User: The target is a MerR family transcriptional regulator from Chitinophagaceae, possibly just one domain: MENLIAASIFCSQHNIEVSFIHSLQDYGLIETTTTDQGVFVQADQLQELERLMRLHYDLHINLEGVDAVTQLLKRMEKLQEEMMYLKNRLRLYEGAVG
The starting minibinder is: SSRRRRALSPEDREEVRAFVEELFEIAIASGGEPNEPAIRAIRDIARELVENRIEDGEMTPAEVDAEVDRIMDEALREARRRARERAAR

Predicted structure:
């Protein structure tokens, strides 16, 4: 909850509609915090939010497509992380064999 | 050294190239020939994917840039080819 950025300010800075933020939240692509001062996003989500914005506005991908691309990216990177983990485990096991 | 190289493994390179090609194909289908903002957006993703497949010090920033450029060129060329094939139907 610390380091919150107002969704309205982000959208104003990028000249986009706040409804885009709500749509991303509905897809589970970002998390928001609603207060009596408005809707906020965690600052550590801003880089991801900018990527989602560029996929939609610069590549002209509808939000269903943005969700699909994002899920594929997450799957690819999770598999990469698992492969690195297994590779490191194999190095430890093989370290005792010449 | 096994810790220094100038490019991704063939498997990693093909995985990244295929994903980047798909992004270009989607962009072309949605908005036509990619403009500079679209290319920049895809390049940023490609760089992240390349960087996640190397260990610190394995490639210099310049070597990463060169690998990203090669992947981008190959992927865009293939996406353009497929777009021309669809238009010729």
Where do they meet?

Model: The binder's first two helices cover a mostly helical target surface. Its hydrophobic residues, including Leu59, Leu73 and Met76, are flanked by charged ones such as Arg51, Arg54 and Glu77. All structures and binding effects here are computed estimates, not measurements.

User: Is the binder's Pro37Arg variant predicted to bind more strongly?

Model: No, it appears to bind more weakly. In helix 2, proline rests against the target's Asp58, and arginine forms a salt bridge with it instead. That attractive pairing leaves the decline unexplained.

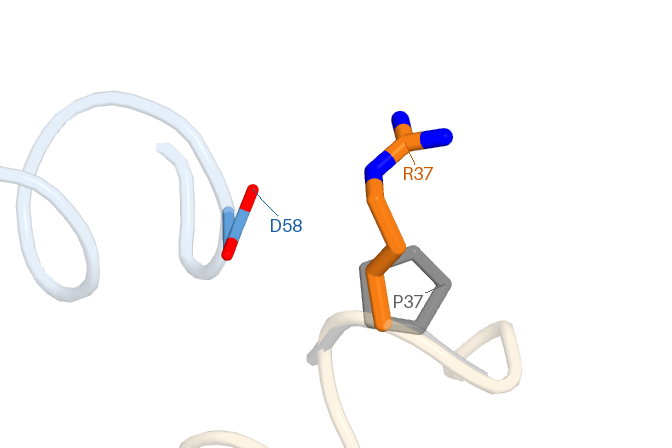
Pro37Arg beside Asp58, with the old side chain gray, the new one orange and target residues blue. Only one of the repeated predictions is pictured each time, with dashes for its possible hydrogen bonds; the description keeps to bonds found in a majority of the models.

User: Assess whether Glu15Leu damages binding.

Model: It doesn't; predicted binding improves. In helix 1, glutamate touches only the target's Met76, while leucine also reaches Glu77 and Gln80. An uncharged side chain probably suits this greasy spot beside an acid. The binder's Glu11 also gains contacts, including a salt bridge to the target's Lys87, though binder residues Leu23 and Leu49 lose packing. This becomes the best design so far.

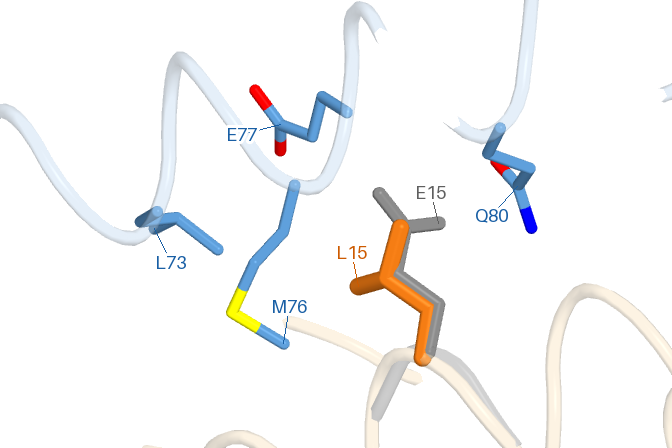
Glu15Leu near the target's Met76, Glu77 and Gln80, with the old binder laid onto the new pose.

User: Can you tell me whether Asp12Leu damages the interface?

Model: Yes, predicted binding suffers. This helix 1 aspartate hydrogen-bonds to the target's Gln80, which leucine only grazes. Losing that bond may outweigh the packing gained elsewhere.

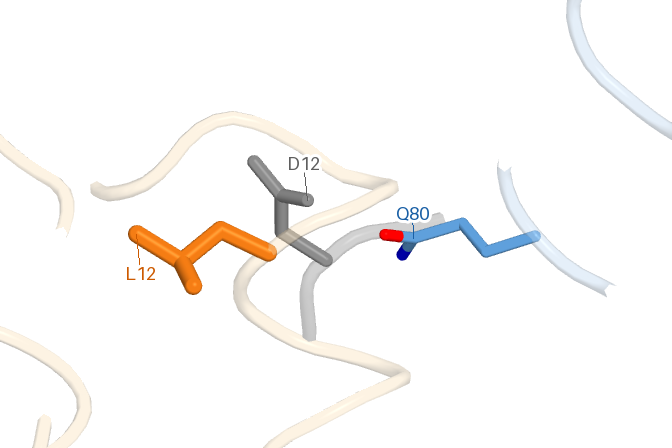
Asp12Leu beside the target's Gln80.

User: Is the candidate with Leu15Gln and Leu49Ile predicted to bind more strongly?

Model: No, it appears far weaker, with no reliable binding pose. Glutamine puts a polar group where Leu15 meets the target's Met76, which may be costly. However, Leu49 in helix 2, which brushes the target's Arg51 and Leu73, changes too, so the blame is uncertain.

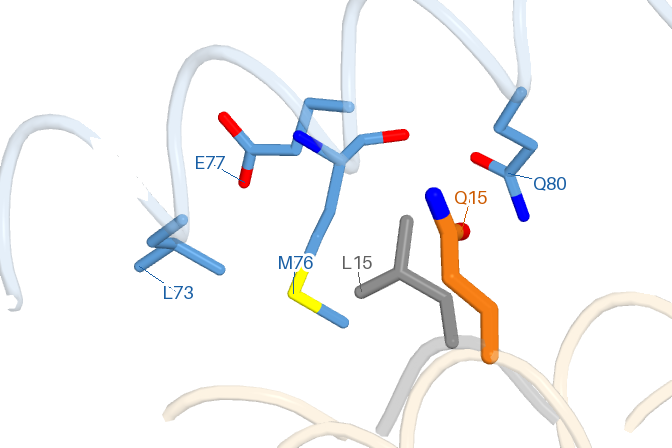
Leu15Gln laid onto the earlier pose, near the target's Leu73, Met76, Glu77 and Gln80.

User: Assess whether Phe19Trp with Leu49Met damages binding.

Model: It does; predicted binding falls sharply, and the binder's placement becomes uncertain. Phe19 in helix 1 lies against the target's Val69, Leu73 and Met76. Tryptophan may be too bulky there, though the methionine could also contribute.

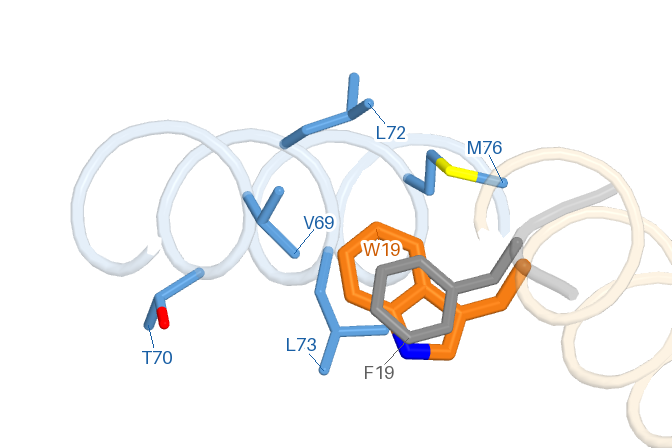
Phe19Trp among the target's Val69, Leu72, Leu73 and Met76.

User: Would Asp12Glu damage the interface?

Model: Yes, binding is expected to suffer badly, and no dependable pose emerges. Glutamate keeps the charge but is one carbon longer. Since leucine also fares worse, the hydrogen bond to the target's Gln80 may need both aspartate's polarity and its reach.

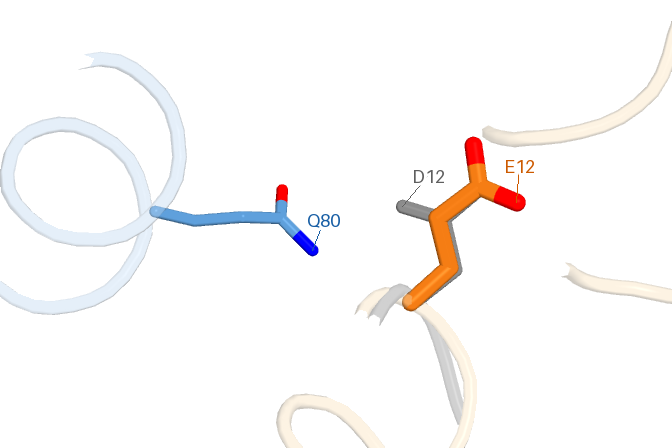
Asp12Glu laid onto the earlier pose, beside the target's Gln80.

User: Is the Asp44Asn and Leu49Gln candidate predicted to bind more strongly?

Model: No, it appears much weaker and cannot be placed reliably. In helix 2, asparagine removes the charge behind Asp44's salt bridge to the target's Arg54, while glutamine brings polarity near the target's Leu73. Either could hurt.

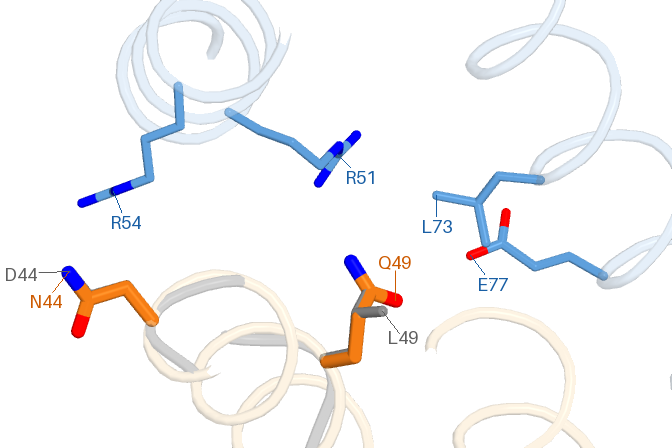
Leu49Gln and Asp44Asn laid onto the earlier pose, near the target's Arg51, Arg54, Leu73 and Glu77.

User: Assess whether Ser30Gln with Pro37Arg damages binding.

Model: It doesn't; predicted binding improves. Ser30 in helix 1 has no lasting contact, but the longer glutamine hydrogen-bonds to the target's loop region, at the backbone of Leu59 and His60. Where proline now only skims the target's Asp58, arginine packs and forms a salt bridge, also bonding to the target's Tyr57 backbone. Pro37Arg alone fared worse, but before Leu15 was present, so the credit cannot be divided. Both mutations join the best design so far.

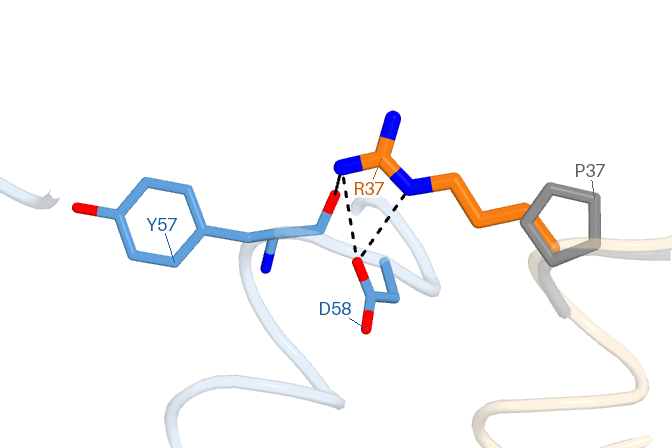
Pro37Arg beside the target's Tyr57 and Asp58.

User: Can you tell me whether Arg53Trp damages the interface?

Model: Yes, predicted binding suffers. This helix 2 arginine forms a salt bridge with the target's Glu77. Tryptophan lies against Glu77 and Gln80 instead, and that packing apparently cannot replace the charge pair.

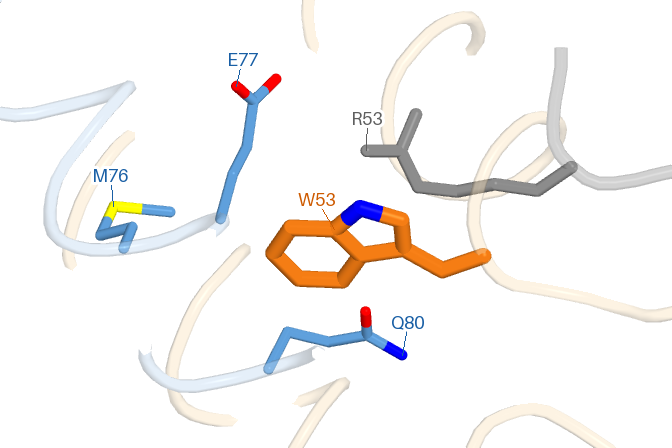
Arg53Trp near the target's Met76, Glu77 and Gln80.

User: Is the candidate with Leu23Ile and Ile45Met predicted to bind more strongly?

Model: No, it appears far weaker. In helix 1, Leu23 packs against the target's Leu55, which isoleucine hardly reaches. In helix 2, Ile45 contacts the target's Arg51, Arg54 and Leu55, and methionine trades Arg54 for Leu59. The binder's Gln30 also shifts its hydrogen bonds to the target's Asn62. Side-chain shape seems to matter even when hydrophobicity is kept.

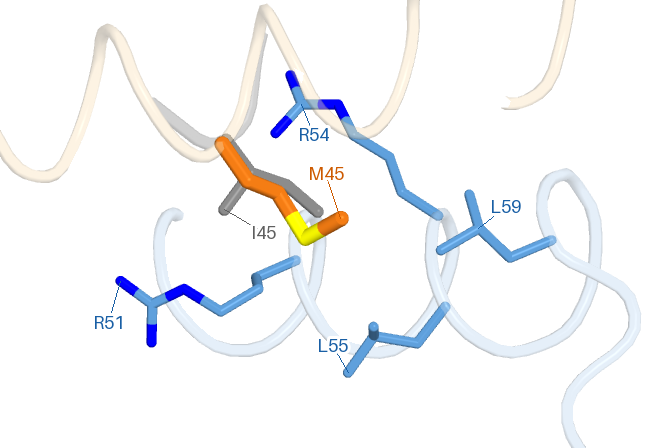
Ile45Met among the target's Arg51, Arg54, Leu55 and Leu59.

User: Assess whether Arg86Ala damages binding.

Model: It doesn't; predicted binding is about the same. Neither side chain at this helix 3 position makes a lasting target contact. The best design so far keeps arginine.

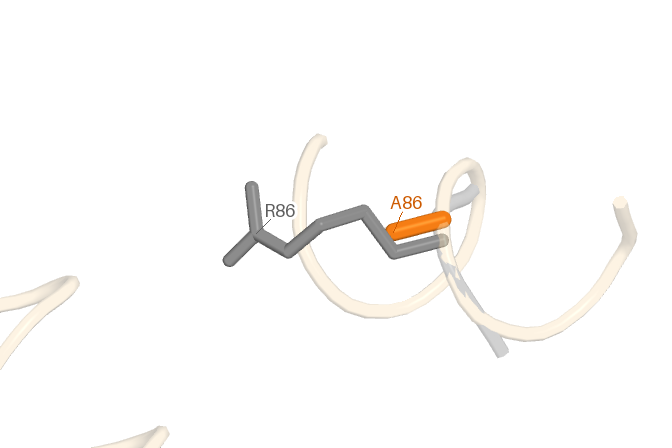
Arg86Ala, with no target residue close enough to draw.

User: Would Leu23Met with Arg37Trp damage the interface?

Model: Yes, predicted binding drops steeply, leaving no trustworthy pose. Tryptophan cannot reproduce Arg37's salt bridge to the target's Asp58, and flexible methionine may fit the target's Leu55 less well than leucine. Their effects cannot be separated.

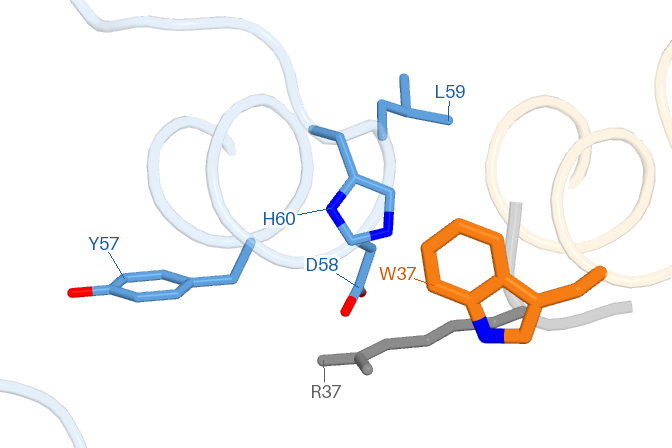
Arg37Trp near the target's Tyr57, Asp58, Leu59 and His60.

User: Is the Leu15Phe and Phe19Tyr candidate predicted to bind more strongly?

Model: No, it appears much weaker. Phe15 keeps leucine's partners, but Tyr19 loses the target's Val69 and Met76, retaining only Leu73. The hydroxyl may suit this hydrophobic patch poorly, or the two rings may crowd each other.

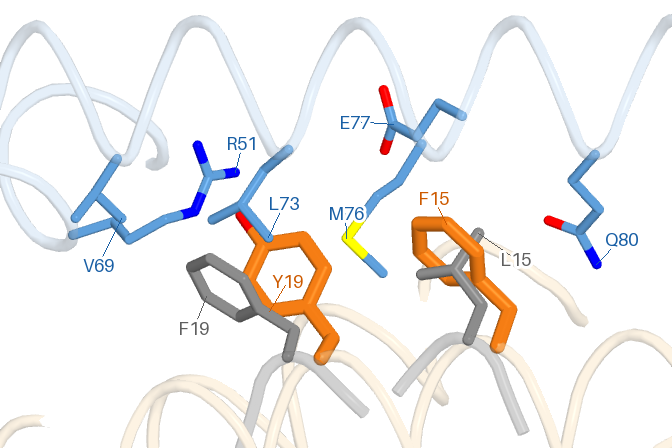
Leu15Phe and Phe19Tyr near the target's Val69, Leu73, Met76, Glu77 and Gln80.

User: Assess whether Arg37Leu with Ala41Gln damages binding.

Model: It does; predicted binding suffers greatly, and the pose is unresolved. Leucine gives up the charge pairing with the target's Asp58. Ala41 in helix 2 sits against the target's Asp58 and Leu59, where glutamine may lack room.

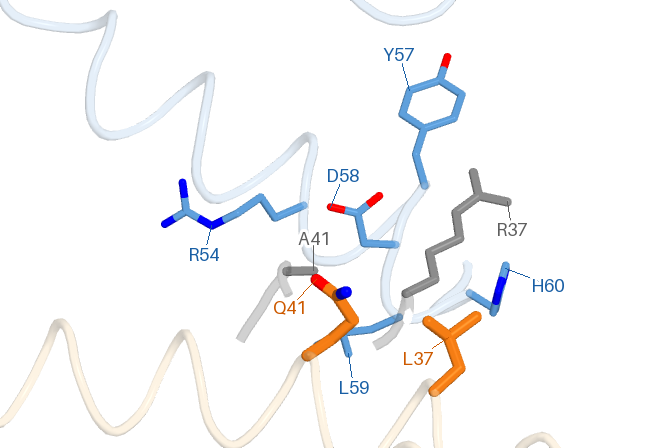
Ala41Gln and Arg37Leu near the target's Arg54, Asp58 and Leu59.

User: Can you tell me whether Ala27Val with Ala38Gln damages the interface?

Model: No, the predictions suggest it benefits binding. Ala27 in helix 1 has no stable contact, and Ala38 in helix 2 only brushes the target's Asp58 and Leu59. Both larger replacements pack against Leu59, as the binder's Leu23 now does. Enclosing that leucine plausibly outweighs the packing and backbone bond that the binder's Arg37 loses. The pair enters the best design so far.

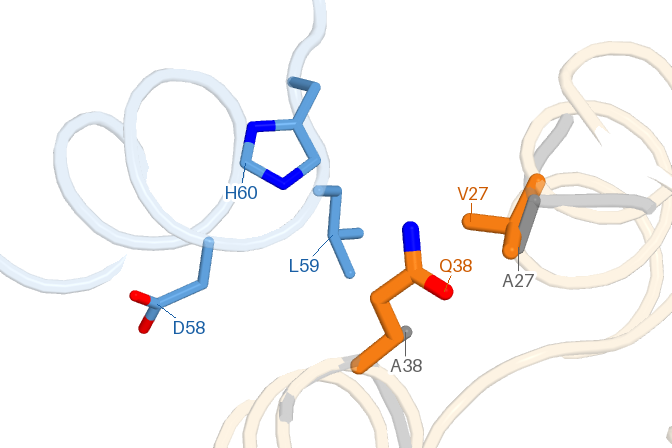
Ala38Gln and Ala27Val around the target's Asp58, Leu59 and His60.

User: Is the candidate with Glu11Lys and Glu22Trp predicted to bind more strongly?

Model: No, it appears weaker. In helix 1, lysine turns Glu11's salt bridge with the target's Lys87 into a meeting of like charges. Trp22 keeps glutamate's contact with the target's Leu72 and adds Val69, but the binder's Leu23 slips off the target's Leu59. Repulsion is a plausible cause, though untested alone.

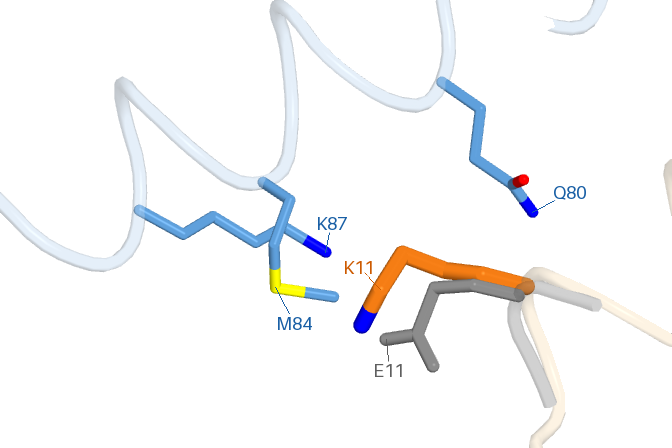
Glu11Lys near the target's Gln80, Met84 and Lys87.

User: Assess whether Phe19Leu with Ile45Leu damages binding.

Model: It does; predicted binding is far worse, with no convincing pose. Leucine may underfill Phe19's place against the target's Val69, Leu73 and Met76, while altered branching at position 45 may disturb packing on the target's Leu55.

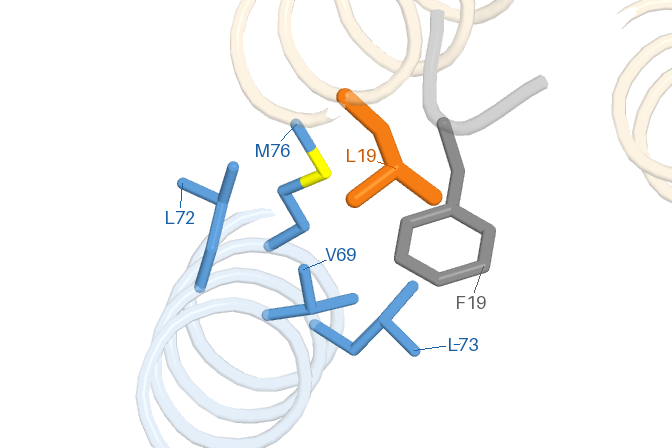
Phe19Leu among the target's Val69, Leu72, Leu73 and Met76.

User: Which design is best overall?

Model: The one carrying Glu15Leu, Ala27Val, Ser30Gln, Pro37Arg and Ala38Gln, which is predicted to bind far better than the start, with a confidently modelled interface: SSRRRRALSPEDRELVRAFVEELFEIVIAQGGEPNERQIRAIRDIARELVENRIEDGEMTPAEVDAEVDRIMDEALREARRRARERAAR

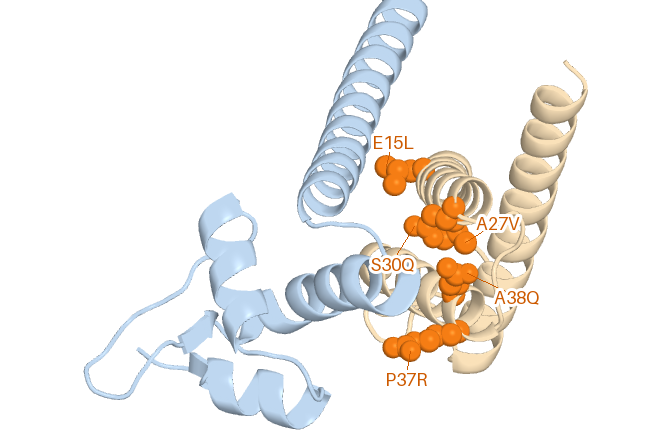
The final complex, with the target pale blue, the binder pale orange and mutated side chains as orange spheres.

User: What does this target want from a binder?

Model: The predictions favor closely fitted hydrophobic side chains: the binder's Leu15 and Phe19 over the target's Met76 patch, and its Leu23 and Ile45 against the target's Leu55. They also favor surrounding the target's Leu59 with binder residues Leu23, Val27, Gln38 and Ile42, while Gln30 bonds to the nearby target backbone. Arg37 is carried along but has no steady final contact.

At the edges, they favor polar partners: binder Glu11 for target Lys87, Asp12 for Gln80, Asp44 for Arg54, Glu48 for Arg51, and Arg53 for Glu77.

They disfavor replacing Asp12 or Arg53, and probably placing a positive charge near the target's Lys87. Even conservative swaps at binder positions 19, 23, 45 and 49 look risky, although that evidence comes entirely from paired mutations.